Researcher: The target is the phosphocarrier protein HPr from Clostridia: MVSKVVKVVNAEGLHMRPAGIVAKAAKDHPECEIMMKANGKDIKAKAVMQIMAAGIKKDTEVEIIVTGENEQAVLDEFVKMFEDGFGE

The starting nanobody, numbered sequentially along its chain, is: DVQLVESGGGLVQPGGSLRLSCAASGFTSSNIALGWFRQAPGKEREFIGAILVAIDFTFYAVSVKGRFTISRDNSKNTLYLQMNSLRPEDTAVYYCAAGDPSGFGDPNGNHYWGQGTLVTVSS

Predicted starting complex, target first:
């Protein structure tokens, strides 16, 4: 299990587009459990509806938690997506 | 200039299947969500699922996951909803919608809406 806290840089927060990018990336790693903690909620990274329901806005801190095979490399991928603002 | 026209609604028995179509045109950007909502008699409009066009990613509300499938035919600009294992509680007017991915899951959002197609699941 590895984790890191990132800050959301997107002006519109994790709306449907970045939420979809997270969920798609999480489904590409079936060997890992990928969880997020934000706004006092535990969120499955694979579940777009849970991500959107969390109300994650700009500057929200999100803890990304990865458990599984190759977990550090998978965590680094997700951290980079958040830091890059999902291309926004 | 965005136009959405649903078709394929009708009467089907419980356990049956039905495929809805939505002819969708007039988009100027690929950064859109295309999806389906439904409204049962006396209930609020409910989000069913969507495709995020820019990343070609599809997701569903929990109530229909595993039973409904959303797909697109880009050559015909058509969005589909394949409904399997239908139940009486699936009876509703089904709406095709398009809009900005930001806020798209809101059933009261300022999206582009079709006129709806009625699906009745009854013996």
């Amino acid at each position: 299990m590895v984790s890191k806290v990132v800050k959301v840089v997107n002006a519109e927060g994790l709306h449907m587009r970045p939420a979809g990018i997270v969920a798609k990336a999480a489904k590409d790693h079936p060997e890992c459990e990928i969880m997020m903690k934000a706004n006092g909620k535990d969120i499955k990274a694979k579940a777009v509806m849970q991500i959107m329901a969390a109300g994650i806005k700009k500057d929200t801190e999100v803890e990304i938690i990865v458990t599984g095979e190759n977990e550090q490399a998978v965590l680094d991928e997700f951290v980079k997506m958040f830091e890059d603002g999902f291309g926004e | 200039d965005v136009q959405l026209v649903e078709s394929g609604g009708g009467l089907v028995q419980p356990g049956g299947s039905l495929r809805l179509s939505c002819a969708a045109s007039g988009f100027t950007s690929s950064n859109i969500a295309l999806g389906w909502f439904r409204q049962a008699p006396g209930k609020e409009r409910e989000f069913i699922g969507a495709i995020l066009v820019a990343i070609d990613f599809t997701f569903y509300a929990v109530s229909v996951k595993g039973r409904f499938t959303i797909s697109r035919d880009n050559s015909k600009n058509t969005l589909y909803l394949q409904m399997n294992s239908l139940r009486p509680e699936d009876t509703a007017v089904y709406y095709c919608a398009a809009g900005d991915p930001s806020g798209f899951g809101d059933p009261n959002g300022n999206h582009y809406w079709g006129q709806g197609t009625l699906v009745t699941v009854s013996s």

Modeller: All the structures and binding outcomes here are computed, and none is measured.

Researcher: The first trial changes the binder by S102K and H111N. What happens?

Modeller: They give a predicted gain, and both enter the parent sequence, the best design so far. In CDR3, Ser102 rests against target His15, while the longer lysine also reaches target Glu12, whose negative charge plausibly suits it. Binder position 111 makes no lasting contact before or after, though the two changes are not separated.

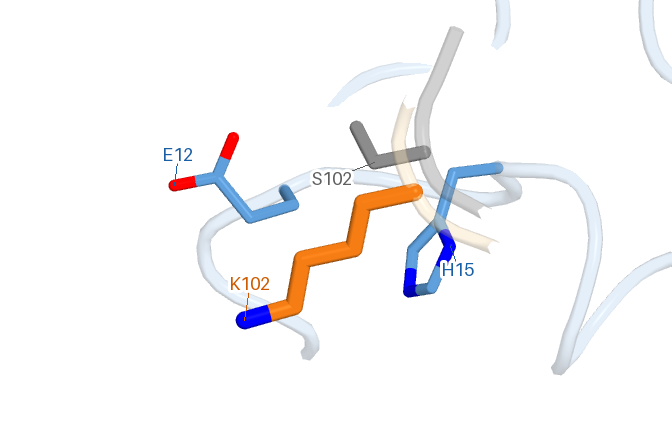
S102K beside target Glu12 and His15, with the old side chain gray, the new one orange and target residues blue. Dashes in these pictures mark polar contacts in a single prediction; some don't hold up in repeat predictions, and the text doesn't count them.

Researcher: What about N31Y with I55Y?

Modeller: A large predicted loss, so neither is kept. In CDR2, Ile55 lies against target Gly20 and Ile21 and both touches and forms a backbone hydrogen bond with target Lys24. Asn31 in CDR1 only grazes target Arg17. The variant cannot be placed reliably. A tyrosine may be too bulky so close to the target helix, but either change could be responsible.

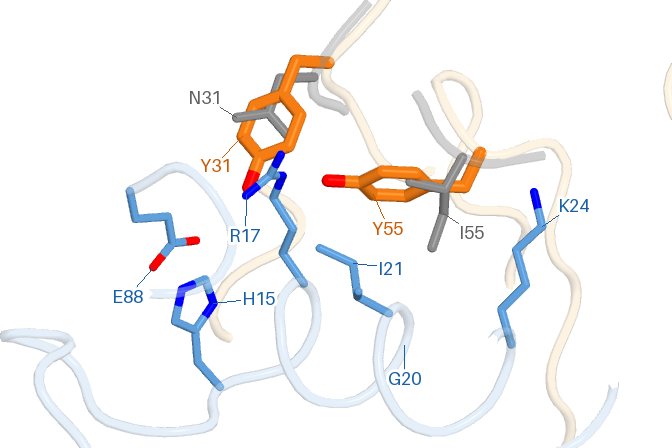
I55Y and N31Y overlaid on the earlier design's pose, with target His15, Arg17, Gly20, Ile21, Lys24 and Glu88.

Researcher: And L52I with G103N?

Modeller: Predicted binding is about level, and the parent sequence stays. Leucine and isoleucine at CDR2 position 52 both meet target Met16, as one might expect of hydrophobic side chains of equal size. Binder position 103 has no stable contact as glycine or asparagine.

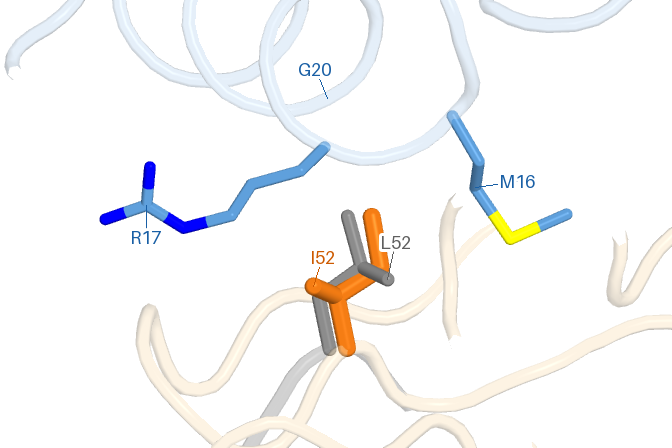
L52I with target Met16, Arg17 and Gly20.

Researcher: How do D56G and F59R fare?

Modeller: The predicted loss is large, and both are dropped. The binder's Phe59 sits on a hydrophobic patch of target Met16, Val48 and Met49, whereas its Asp56 just brushes target Lys24. No dependable pose emerges afterward. A charged arginine probably suits that oily patch poorly, although the glycine could also loosen CDR2.

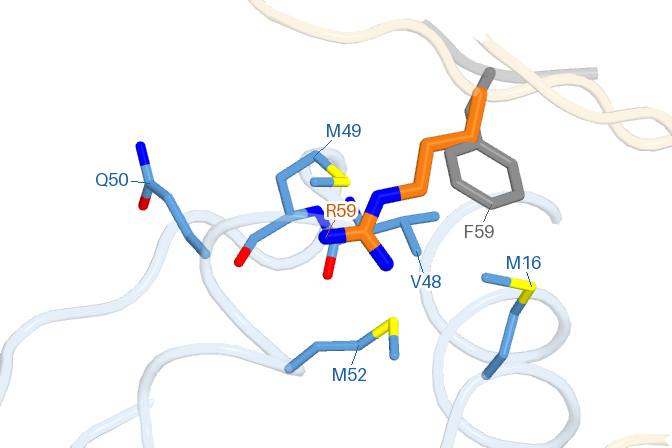
F59R overlaid on the earlier design's pose, with target Met16, Val48, Met49, Gln50 and Met52.

Researcher: What do N31Q and L52Q do?

Modeller: They bring a large predicted loss and are discarded. The binder's Leu52 gives target Met16 a nonpolar partner, while its Asn31 hardly reaches target Arg17. The new contacts are uncertain because the variant has no convincing placement. Since isoleucine is tolerated at 52, I suspect the polar amide there, without ruling out the change at 31.

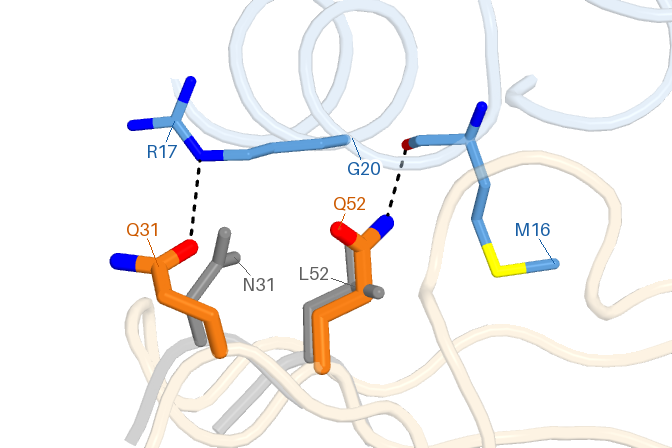
L52Q and N31Q with target Met16, Arg17 and Gly20.

Researcher: Next come S30D and A54D.

Modeller: This pair yields a predicted gain and joins the parent sequence. Ala54 in CDR2 has no steady partner, but aspartate lies against target Arg17 and forms a salt bridge with it. Position 30 in CDR1 makes no lasting contact either way, and the binder's Phe57 loses touch with target Val48. The charge pairing is a possible explanation, though this trial cannot divide the credit.

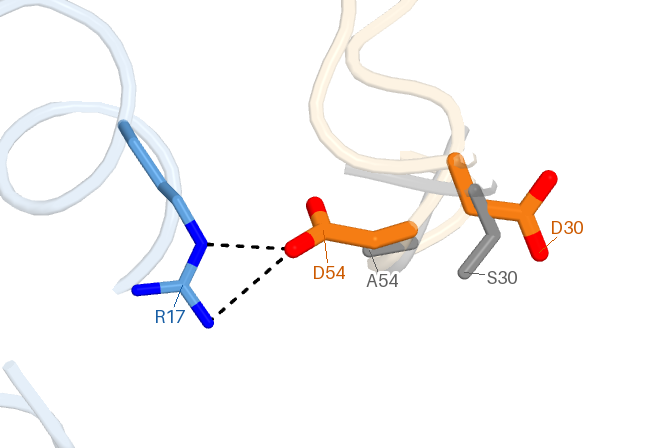
A54D and S30D with target Arg17.

Researcher: What comes of L52I together with G105L?

Modeller: A predicted gain, and both are carried forward. Gly105 in CDR3 scarcely meets target Met16, whereas leucine nestles against target Met16, Met49 and Met52. The binder's Ile52 keeps target Met16 and adds Arg17, and its Pro101 picks up target Met16. Because L52I made little difference in its earlier pairing, the likelier cause is leucine covering those flexible, hydrophobic methionines.

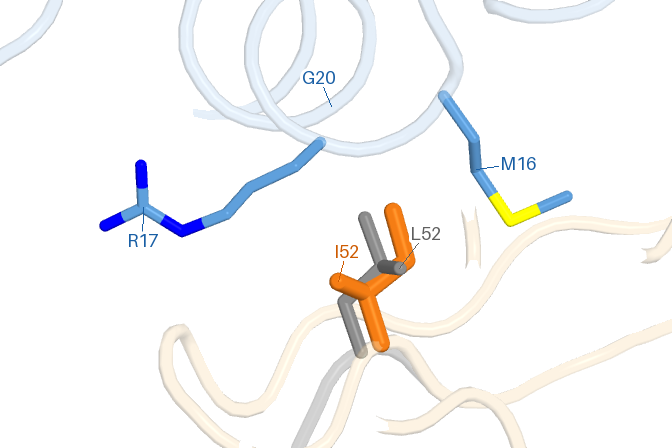
L52I beside target Met16, Arg17 and Gly20.

Researcher: And D54A with D106K?

Modeller: The prediction hardly moves, so the parent sequence is unchanged. Alanine gives up the salt bridge and only skims target Arg17, while binder position 106 has no stable contact with either charge. The binder's Ile52 also loses target Arg17, and its Phe57 loses target Gly20. The salt bridge therefore seems dispensable, unless Lys106 compensates in a way the contacts don't show.

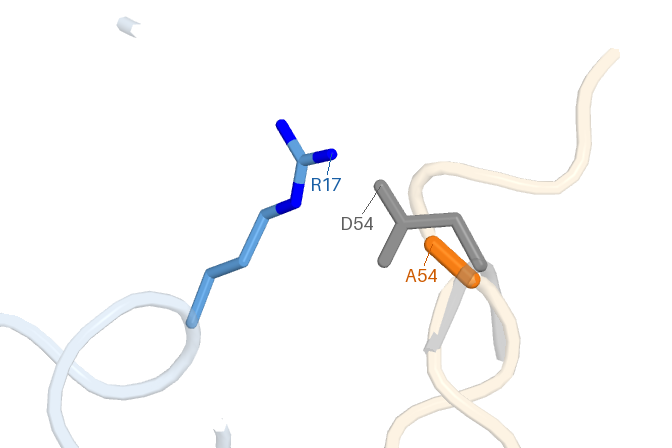
D54A with target Arg17.

Researcher: How about I55L and F104L?

Modeller: That is a predicted loss, and neither stays. The binder's Leu55 retains target Gly20, Ile21 and the backbone hydrogen bond to Lys24, and its Leu104 touches target Met16 as Phe104 does. Binder Ile52 and Asp54 stop packing against target Arg17, though binder Lys102 gains a salt bridge to target Glu12. Altered branching at 55 or the missing ring at 104 may make for a poorer fit.

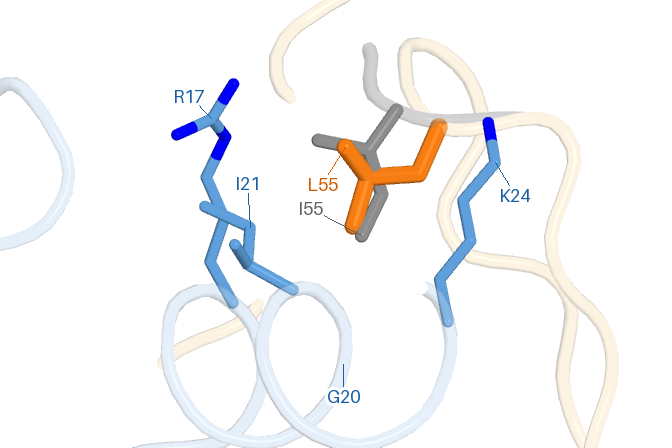
I55L with target Arg17, Gly20, Ile21 and Lys24.

Researcher: The next trial combines I55Y, F57N, K102Q and F104W.

Modeller: It shows a large predicted loss and is set aside. In the parent sequence, Phe57 spans target Gly20, Ala23, Lys24, Lys27 and Val48, next to the binder's Ile55. In CDR3, Lys102 meets target Glu12 and His15, and Phe104 meets target Met16. The variant has no trustworthy pose. A small polar asparagine is unlikely to replace that broad ring, and I55Y features in an earlier large loss, but no single change can be blamed.

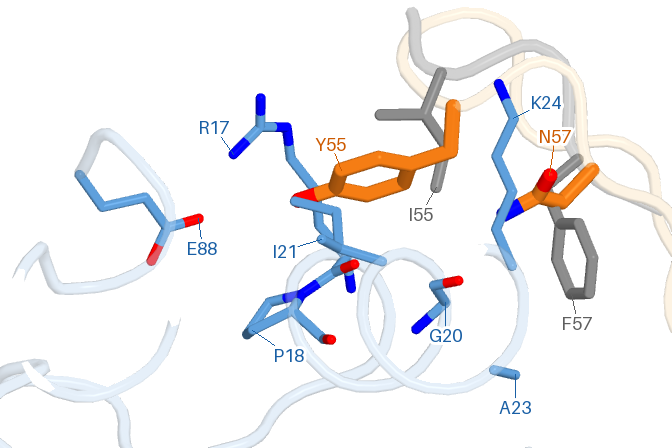
F57N and I55Y overlaid on the earlier design's pose, with target Arg17, Pro18, Gly20, Ile21, Ala23, Lys24 and Glu88.

Researcher: What about I55L paired with L105V?

Modeller: The result is a predicted loss, leaving the parent sequence as it is. The shorter Val105 keeps only Met52 of the target's three contacted methionines. Binder Leu55 holds the old contacts and adds target Arg17, against which binder Ile52 and Asp54 no longer pack. The binder's Ala33 gains target Met16 and its Lys102 forms a salt bridge with target Glu12. Reduced methionine coverage may outweigh these additions, though I55L could contribute too.

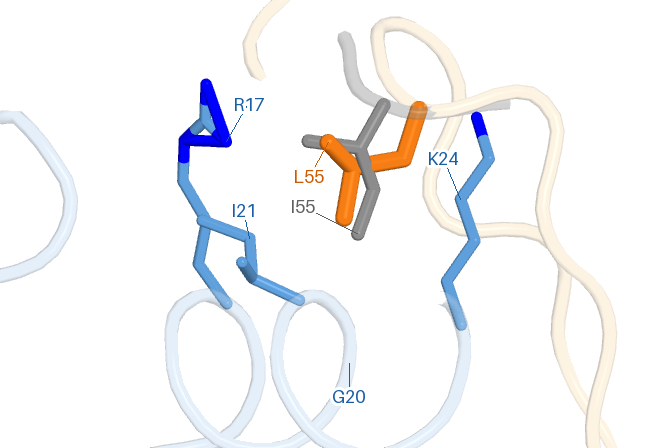
I55L beside target Arg17, Gly20, Ile21 and Lys24.

Researcher: And F59H with F104Y?

Modeller: A large predicted loss rules the pair out. Both binder phenylalanines touch target Met16, and Phe59 also covers target Val48 and Met49. Where the variant would sit is unclear. Each change keeps a ring but adds polarity, which suggests that aromatic shape alone is not enough at one or both positions.

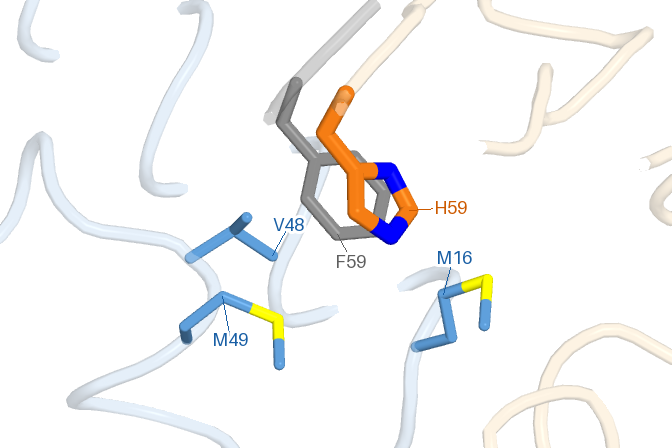
F59H with target Met16, Val48 and Met49.

Researcher: What follows from D54A, F57L, P101A and L105G?

Modeller: Together they cause a large predicted loss, and none is retained. All four binder side chains shrink: Asp54 at target Arg17, Phe57 along the target helix, Pro101 at target Met16 and Leu105 among the target methionines. No reliable complex is predicted. D54A is tolerated in its earlier pairing, so lost hydrophobic surface at the other three is the more probable reason.

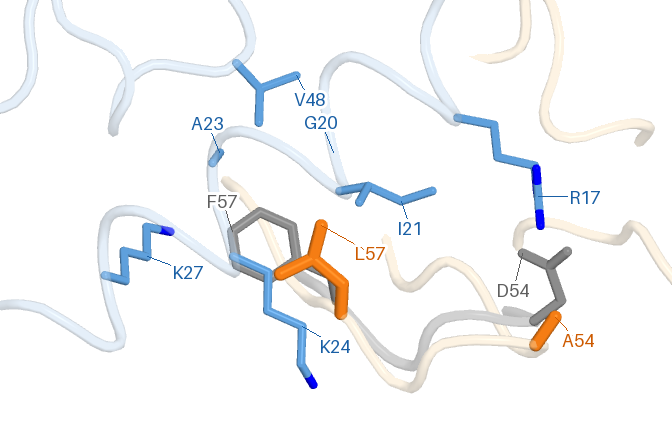
F57L and D54A with target Arg17, Gly20, Ile21, Ala23, Lys24, Lys27 and Val48.

Researcher: How do D54Y and L105M compare with the parent sequence?

Modeller: They come out as a predicted loss and are not adopted. Tyr54 still leans on target Arg17 but cannot form a salt bridge, and Met105 reaches the same three target methionines as leucine. Binder Ile52 loses target Arg17, and binder Phe57 loses target Gly20. Those contacts and the bridge also vanish in the level trial with D54A, so tyrosine's bulk or methionine's flexibility may matter more.

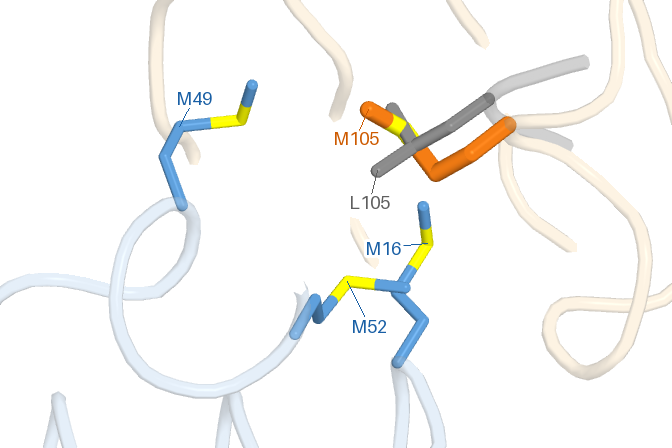
L105M with target Met16, Met49 and Met52.

Researcher: And F57M with K102Y?

Modeller: There is a predicted loss, so the parent sequence stands. The binder's Met57 keeps target Gly20, Ala23, Lys24 and Lys27 but misses Val48. Its Tyr102 keeps target Glu12 and His15 and adds a hydrogen bond to the glutamate. With such similar contacts, the cost may lie in giving up a flat ring at 57 or a positive charge at 102.

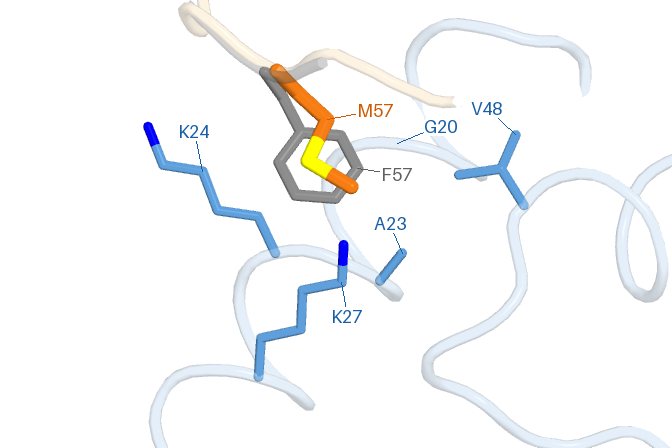
F57M with target Gly20, Ala23, Lys24, Lys27 and Val48.

Researcher: What do T58A, P101F, D106K and N108D do?

Modeller: They produce a predicted gain, and all four enter the parent sequence. Pro101 touches only target Met16, while phenylalanine spreads over target His15, Met16 and Arg17. Binder Ala33 gains target Met16, binder Lys102 trades target His15 for a salt bridge with Glu12, and binder Ile52 loses target Arg17. The other three changed positions have no lasting contact before or after. That points toward the broader ring, although indirect effects remain possible.

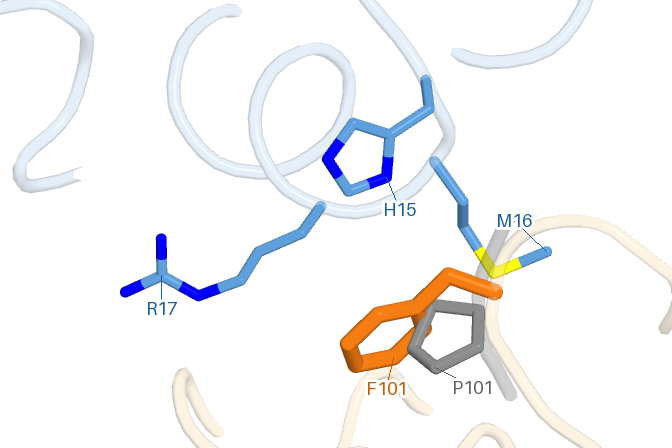
P101F with target His15, Met16 and Arg17.

Researcher: What about I55L with F59L?

Modeller: A predicted loss, and both are left behind. The binder's Leu55 makes the same contacts as isoleucine, but its Leu59 holds only target Val48, releasing Met16 and Met49. Binder Phe57 gains target Val48, while binder Ala33 loses target Met16. Leucine looks too small to span the patch at 59, though every trial containing I55L has also lost ground.

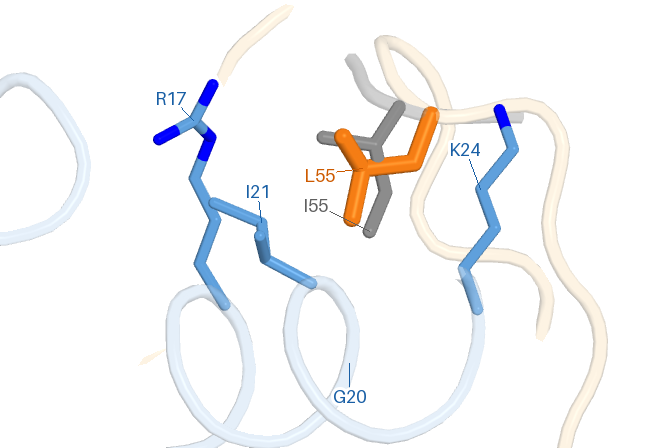
I55L near target Arg17, Gly20, Ile21 and Lys24.

Researcher: And D54E with I55G?

Modeller: The pair is rejected with a large predicted loss. In the parent sequence, Asp54 pairs with target Arg17 and Ile55 covers target Gly20 and Ile21; the variant's placement is too uncertain to read. Glutamate preserves the charge with a longer reach, whereas glycine removes a side chain and frees the backbone, making I55G the stronger suspect.

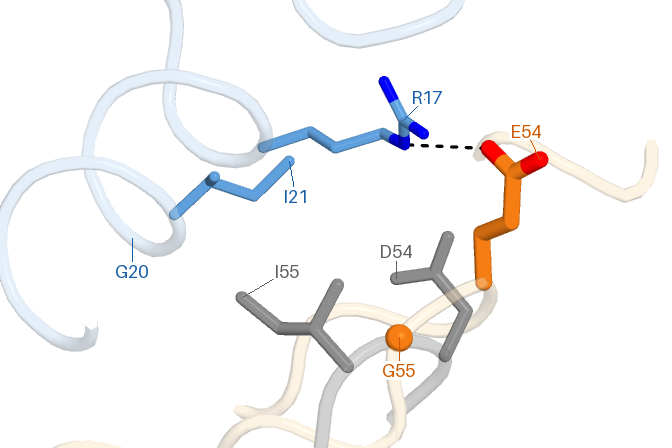
I55G and D54E with target Arg17, Gly20 and Ile21.

Researcher: How do I55Q and F57W fare?

Modeller: They lead to a large predicted loss and are not kept. The binder's Ile55 and Phe57 lie along the target helix from Gly20 to Lys27, and no credible pose is found for their replacements. Glycine leaves the helix surface open to close nonpolar packing, for which glutamine may be too polar or tryptophan too big.

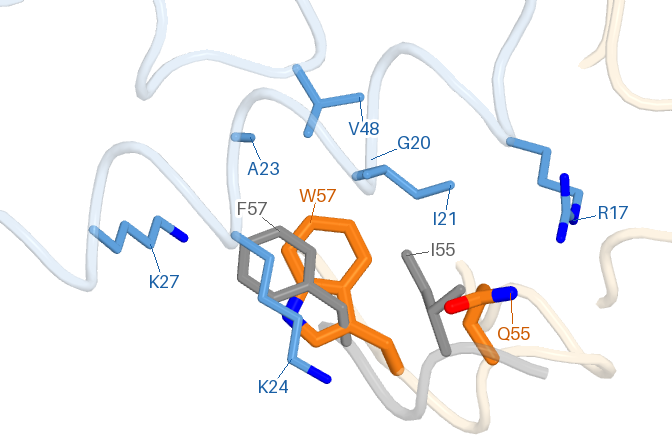
F57W and I55Q with target Arg17, Gly20, Ile21, Ala23, Lys24, Lys27 and Val48.

Researcher: Which design is best overall?

Modeller: The one carrying S30D, L52I, A54D, T58A, P101F, S102K, G105L, D106K, N108D and H111N. It shows a large predicted gain over the start, with a confidently modelled interface. Its sequence is: DVQLVESGGGLVQPGGSLRLSCAASGFTSDNIALGWFRQAPGKEREFIGAIIVDIDFAFYAVSVKGRFTISRDNSKNTLYLQMNSLRPEDTAVYYCAAGDFKGFLKPDGNNYWGQGTLVTVSS

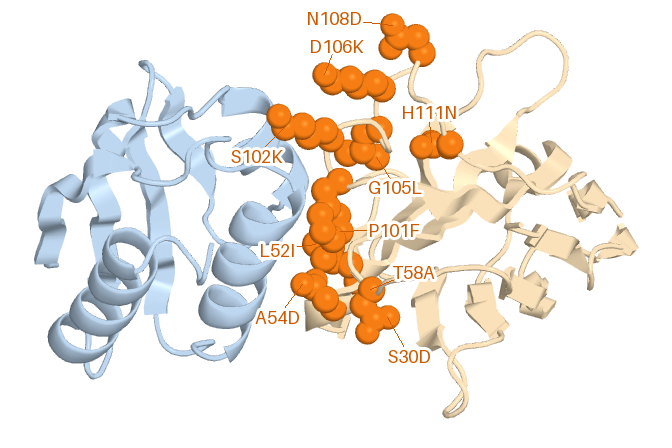
The whole final complex, with the target pale blue, the binder pale orange and side chains that differ from the start as orange spheres.

Researcher: What does this target want from a binder?

Modeller: The predictions favor hydrophobic cover for target Met16, Val48, Met49 and Met52. The binder supplies it through Phe59, Phe101, Phe104 and Leu105, supported by Ala33, framework Phe47 and isoleucine or leucine at 52. Along the target helix from Gly20 to Lys27, they favor binder Ile55, with its backbone hydrogen bond to target Lys24, and the flat ring of binder Phe57.

Complementary charges accompany this core: binder Lys102 by target Glu12, and binder Asp54 by target Arg17, although the latter bridge appears optional. Since the changes come in groups, each preference is an inference. On that footing, the predictions argue against more polar side chains at binder positions 52, 55, 57 and 59, smaller ones at 57, 59 and 105, and tyrosine, glycine or even leucine in place of Ile55.